Scientist: The target is a DUF1488 domain-containing protein from Rhodopseudomonas, possibly just one domain of it: MTFTSGKFRGYDGDRSVVLFSMMDDYTEVPCAISSDAMDFLDGAKRTPAAQREQQFMRLRASIEQRAEHKFVHAELEGNPAGVILRSIDFR

The starting design is this nanobody: QVQLQESGGGLVQAGGSLTLSCAVSGLTSRVYAVGWFRQAPGKEREFVAAIRIRSGSTYYTDSVKGRFTISRDNAKNTVFLQMNSLKPEDTAVYYCAAYTSVFNTDDTDESYYDYWGQGTQVTVSS

In silico complex, binder last:
Amino acid sequence: MTFTSGKFRGYDGDRSVVLFSMMDDYTEVPCAISSDAMDFLDGAKRTPAAQREQQFMRLRASIEQRAEHKFVHAELEGNPAGVILRSIDFR
Amino acid sequence: QVQLQESGGGLVQAGGSLTLSCAVSGLTSRVYAVGWFRQAPGKEREFVAAIRIRSGSTYYTDSVKGRFTISRDNAKNTVFLQMNSLKPEDTAVYYCAAYTSVFNTDDTDESYYDYWGQGTQVTVSS
């Protein structure tokens, strides 16, 4: 099983997440990380919406590594089912 | 665990108005949007309108634009559908629905809505 980088999809301020994807072979798996989780990883507070893409790219390796870990352990949620990362996932 | 209850349906003459209400209870902090869907006899259920709870952004199917308005009372966790200039073609059972998923990419697609009310009948006579 290979779980690799997909696309950055955008910041959703309405739901306070960055949306991205990962690839399970040829299948695109939806992923999200909360804005709070990214601020926690970055040592930041209330990062502006305009900076969220840059913040994600800076943290991408850590984010994707944790997403892979949850995927491999079948920790999926949402509709459609995917990986959601929150602050607790990085403690 | 989100519960939805519609009210305000009834019989109205063409050209009239009606306000539907959707009371949202349970884990309401997890609700990202509330939508209205309707099903006329012998037809598939169709999207009518949706509102994103936090931003207030709204979406409408073309046939109701300019006639229907969706809104929210944040203090009461209630969503409203104001229906004006009603036509016989608007006759249907109206359902409110909600979703809690961050992965929803189409507020008009009923398959993303995980929680549904029981429906309220709206009948528009000519």

How does it sit?

Colleague: Both chains are numbered sequentially, without an antibody numbering scheme. In CDR2, R52 forms salt bridges with target D12 and D14, while R54 and S55 hydrogen-bond to D14. In CDR3, the backbone of S101, V102 and N104 hydrogen-bonds to target R15, which also rests against Y32 of CDR1. Binder F103 lies on a largely nonpolar target patch including L19, P30, C31, A32 and I84, and binder S111, Y112 and D114 meet the target loop around N79. All structures and binding outcomes here are computed, not measured.

Scientist: What happens with R54Y in CDR2 and Y99E in CDR3?

Colleague: Predicted affinity decreases. Tyrosine loses the arginine's hydrogen bonds to target D14 and S16. Binder E99 and D107 gain salt bridges to target R15, but S55 and V102 each lose a backbone hydrogen bond. The new charge pairs apparently don't compensate, though neither mutation can be blamed individually.

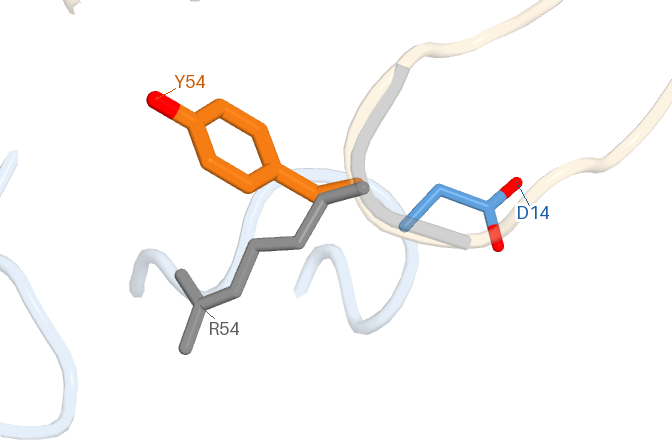
R54Y near target D14, with the old binder laid onto the new pose; close-ups show old side chains in gray, new ones in orange and target residues in blue. Throughout, dashed lines are the polar contacts of just the one model drawn; the description keeps to bonds found in a majority of the models.

Scientist: And Y32W in CDR1 with N104G in CDR3?

Colleague: The pair is predicted to be advantageous and becomes the reference, the design to beat. Tryptophan lies against target R15 as tyrosine did, and glycine keeps the backbone hydrogen bond to it. Binder F103 trades target L19 for V83. Glycine may let the loop bend more comfortably, but this variant can't apportion credit.

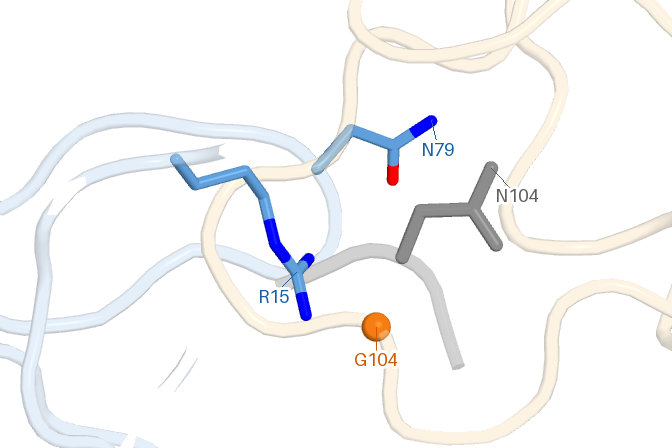
N104G with target R15 and N79.

Scientist: Suppose W32Y restores the tyrosine, alongside R54G.

Colleague: That is predicted to be tolerated, with no clear gain, so the reference stays. Either ring packs against target R15. Glycine gives up the hydrogen bond and packing at target D14, which suggests that binder R54 is dispensable, unless the tyrosine offsets its loss.

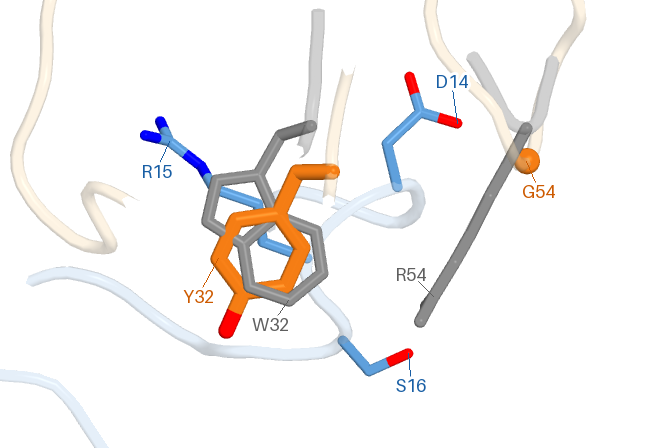
R54G and W32Y with target D14, R15 and S16.

Scientist: What about V102D and G104W, both in CDR3?

Colleague: This is a far poorer predicted binder. Valine touched target V17 and I84 and bonded to R15 through its backbone; aspartate bonds to target N79 instead. Tryptophan adds packing against target R9, P30 and P80. Losing valine's nonpolar fit or adding bulk to the loop could each be responsible.

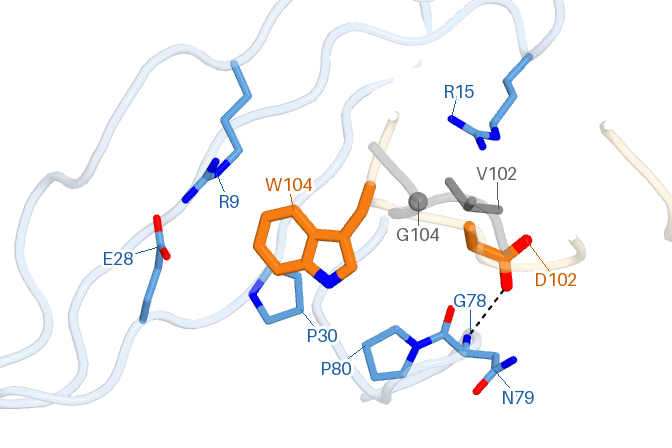
V102D and G104W with target R9, R15, E28, P30 and the G78–P80 stretch.

Scientist: How does R52L fare alone?

Colleague: Predicted affinity decreases sharply, and no reliable pose emerges. Leucine cannot form the arginine's salt bridges to target D12 and D14. As this is the only mutation, I infer that the positive charge is an important anchor, despite target R15 being nearby.

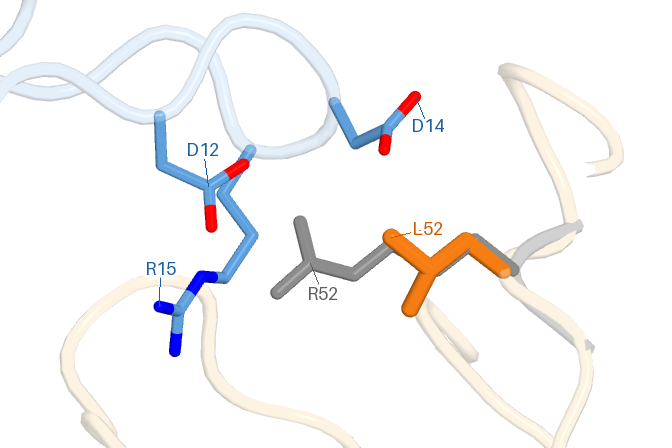
R52L near target D12, D14 and R15, with the variant laid onto the earlier design's pose.

Scientist: And R52I with S101N in CDR3?

Colleague: The combination is predicted to be severely damaging. The binder's placement is uncertain, so I can't say whether asparagine keeps serine's backbone bond to target R15. Isoleucine, like leucine, offers no charge to the target aspartates, which could be explanation enough.

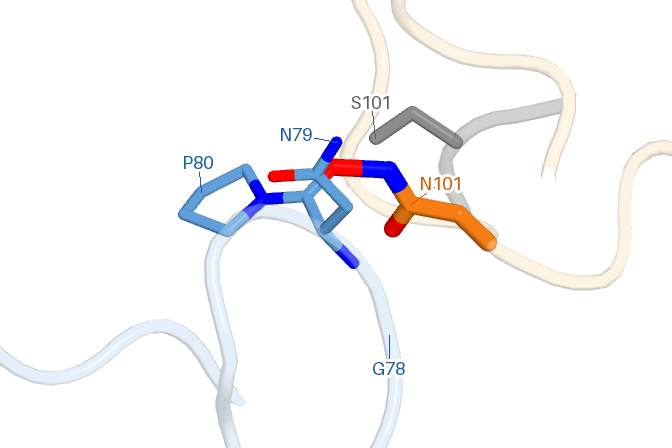
S101N with target G78, N79 and P80.

Scientist: What does F103E do?

Colleague: It makes a much poorer predicted binder, without a dependable pose. Phenylalanine covered target P30, C31, A32 and G82 through I84. Burying a carboxylate there would mean shedding water with little polar compensation, a likely reason for the loss.

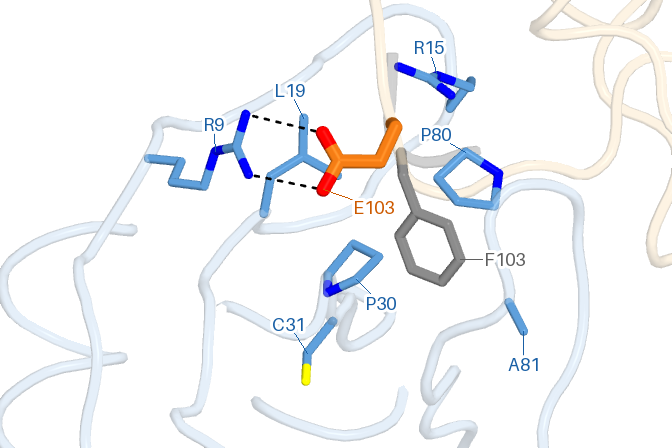
F103E with target R9, R15, L19, P30, C31, P80 and A81.

Scientist: How about S55D in CDR2 with T105Q in CDR3?

Colleague: Predicted affinity decreases steeply, and the pose is unresolved. Serine hydrogen-bonded to target D14, whereas threonine only grazed target R9. I suspect repulsion between the new aspartate and D14, although glutamine may contribute.

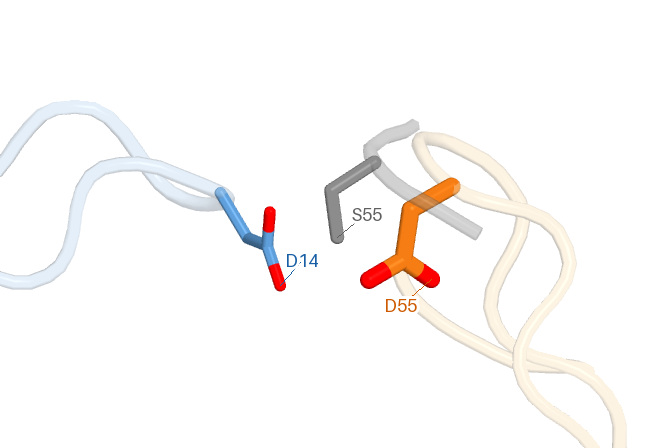
S55D with target D14.

Scientist: Does T28I in CDR1 change anything?

Colleague: It is predicted to be tolerated, ranking about level, and isn't carried forward. Neither side chain makes a consistent target contact, so the extra hydrophobicity presumably has nothing to act on.

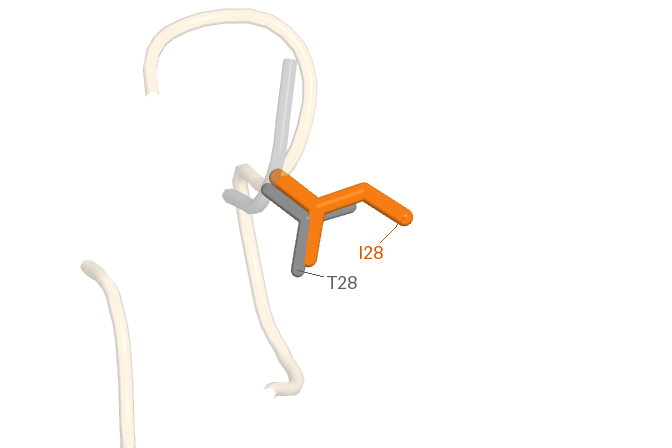
T28I, with no target residue close enough to draw.

Scientist: What if R52L comes with S101H?

Colleague: That variant is predicted to be highly damaging and yields no trustworthy pose. The salt bridges to target D12 and D14 are again impossible. Since R52L alone has a similar effect, we learn little about histidine, except that it provides no rescue.

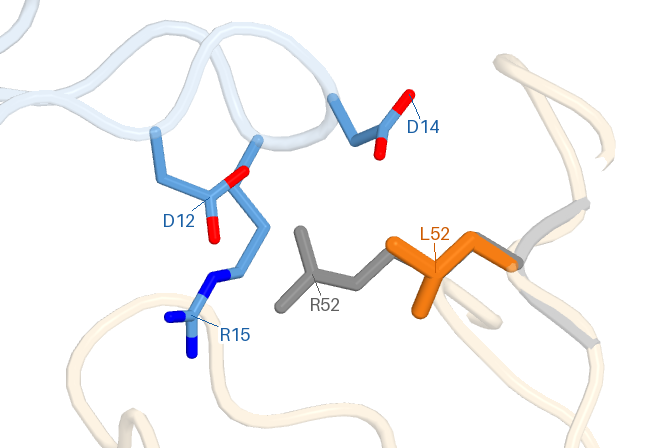
R52L near target D12, D14 and R15, with the variant laid onto the earlier design's pose.

Scientist: And R52Y with S101T?

Colleague: Predicted affinity decreases greatly. Tyrosine packs against target D14 and R15 but makes no salt bridges. Threonine keeps the backbone bond to R15 and adds contacts with target G78 and N79, while binder V102 loses its bond to R15. Packing seems a poor substitute for charge, though threonine's share is unknown.

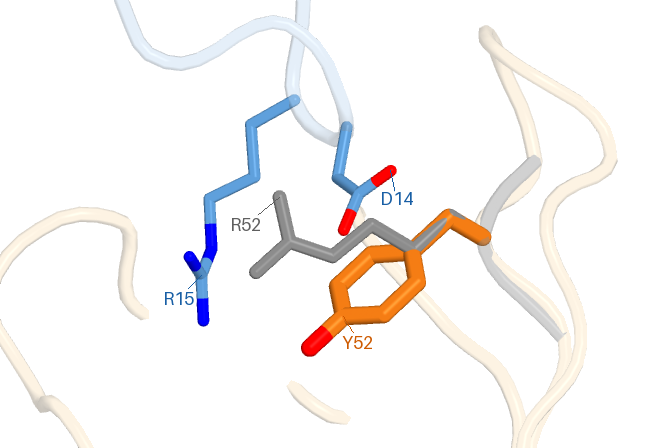
R52Y near target D14 and R15, with the old binder laid onto the new pose.

Scientist: What about T105D by itself?

Colleague: It is a better predicted binder and becomes the reference. Threonine's slight touch on target R9 disappears, and aspartate finds no steady partner. Binder F103 swaps target V83 for L19 and A81, while R52 loses its salt bridge to target D12 and moves away from R15. These contacts don't readily explain the gain; an effect on loop shape is possible.

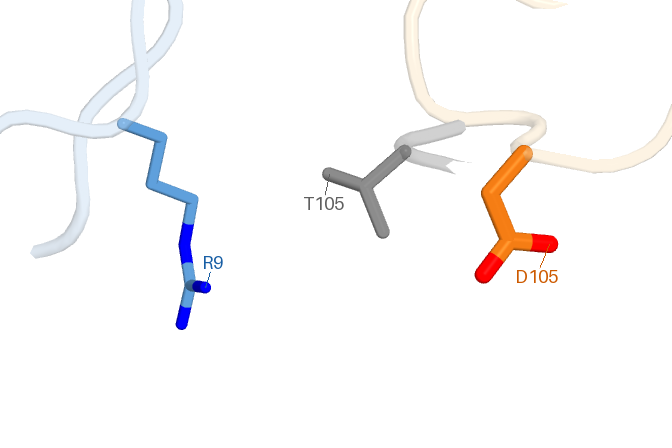
T105D with target R9.

Scientist: What if G104N brings back the asparagine?

Colleague: The reversal is predicted to be damaging, so glycine stays. Both residues bond to target R15 through the backbone, but binder R52 loses packing on D14, and F103 loses target A81. This isolates glycine's benefit, which plausibly comes from backbone freedom or the absence of bulk.

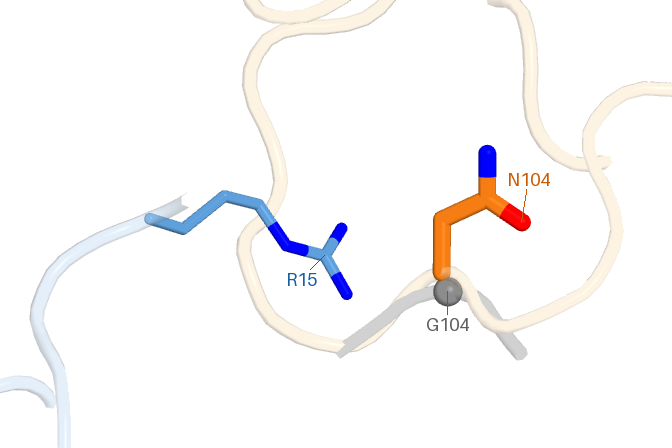
G104N with target R15.

Scientist: How does F103E behave now that D105 is present?

Colleague: Predicted affinity again decreases drastically, with no credible pose. The ring's packing across target L19, P30, C31, A32 and I84 is evidently hard to replace with a charged group in either background.

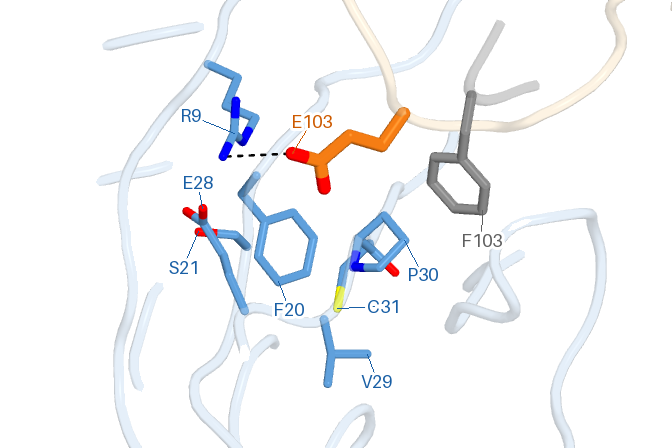
F103E with target R9, F20, S21 and the E28–C31 stretch.

Scientist: And W32Y together with F103L?

Colleague: Together they are predicted to be advantageous, giving a new reference. Leucine no longer reaches target L19 or A81 but retains P30, C31, A32, P80, G82 and I84. Tyrosine stays against target R15, and binder R52 regains its salt bridge to D12. The patch appears to need nonpolar character more than an aromatic ring, though the gain could come from either mutation.

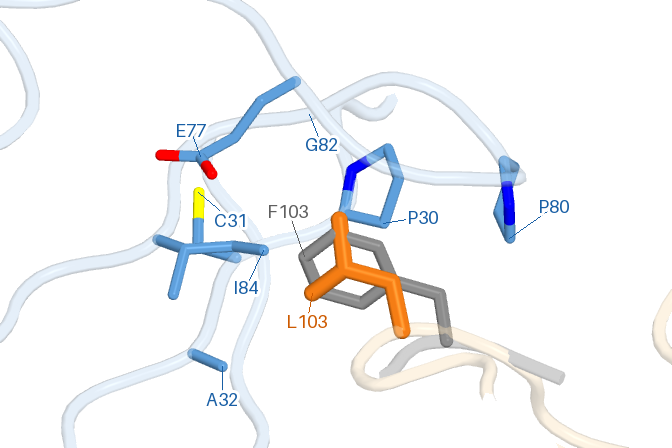
F103L with target P30, C31, A32, E77, P80, G82 and I84.

Scientist: What about R52Y with S111A in CDR3?

Colleague: It is a poorer predicted binder, and the reference stands. Alanine preserves the backbone bond to target N79. Tyrosine packs on target D14 without either salt bridge, and although binder S57 and Y59 gain hydrogen bonds to D14, R54 and S55 lose contacts in that loop. The missing arginine is again the likelier cause.

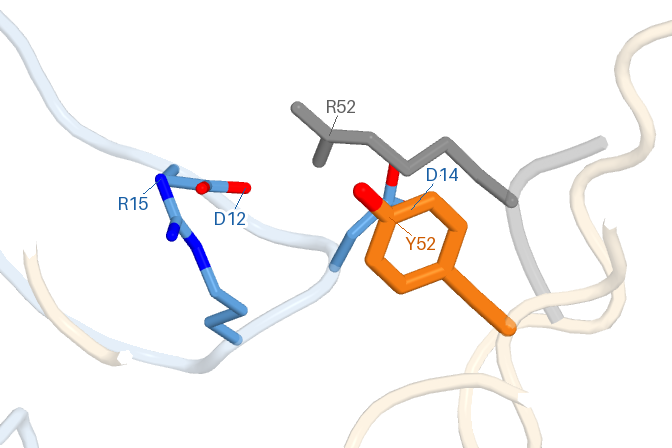
R52Y with target D12, D14 and R15.

Scientist: Which design is best overall?

Colleague: The one carrying F103L, N104G and T105D, with tyrosine back at position 32. It is a far better predicted binder than the start, and its interface is modelled with confidence.

Its sequence is: QVQLQESGGGLVQAGGSLTLSCAVSGLTSRVYAVGWFRQAPGKEREFVAAIRIRSGSTYYTDSVKGRFTISRDNAKNTVFLQMNSLKPEDTAVYYCAAYTSVLGDDDTDESYYDYWGQGTQVTVSS

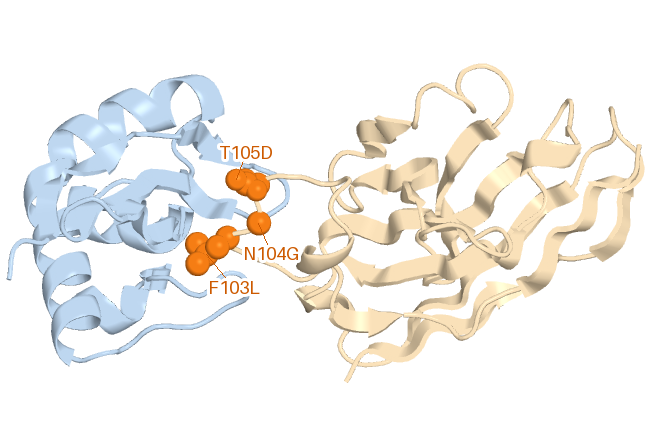
The whole final complex, with the target in pale blue, the binder in pale orange and side chains that differ from the start as orange spheres.

Scientist: So what does this target want from a binder?

Colleague: The predictions favor arginine at binder position 52, facing target D12 and D14, and a hydrophobic side chain at 103, leucine or phenylalanine, on the patch around target P30 and I84. Target R15 is held by the backbone of binder 101, 102 and 104 and by an aromatic ring at 32, while binder S111, Y112 and D114 engage the N79 loop. Glycine is preferred at 104, as is aspartate at 105, for less clear reasons.

They argue against replacing binder R52 with an uncharged residue or putting glutamate at 103. More tentatively, since these mutations came in pairs, keep serine at 55 and valine at 102 rather than aspartate, and avoid tryptophan at 104.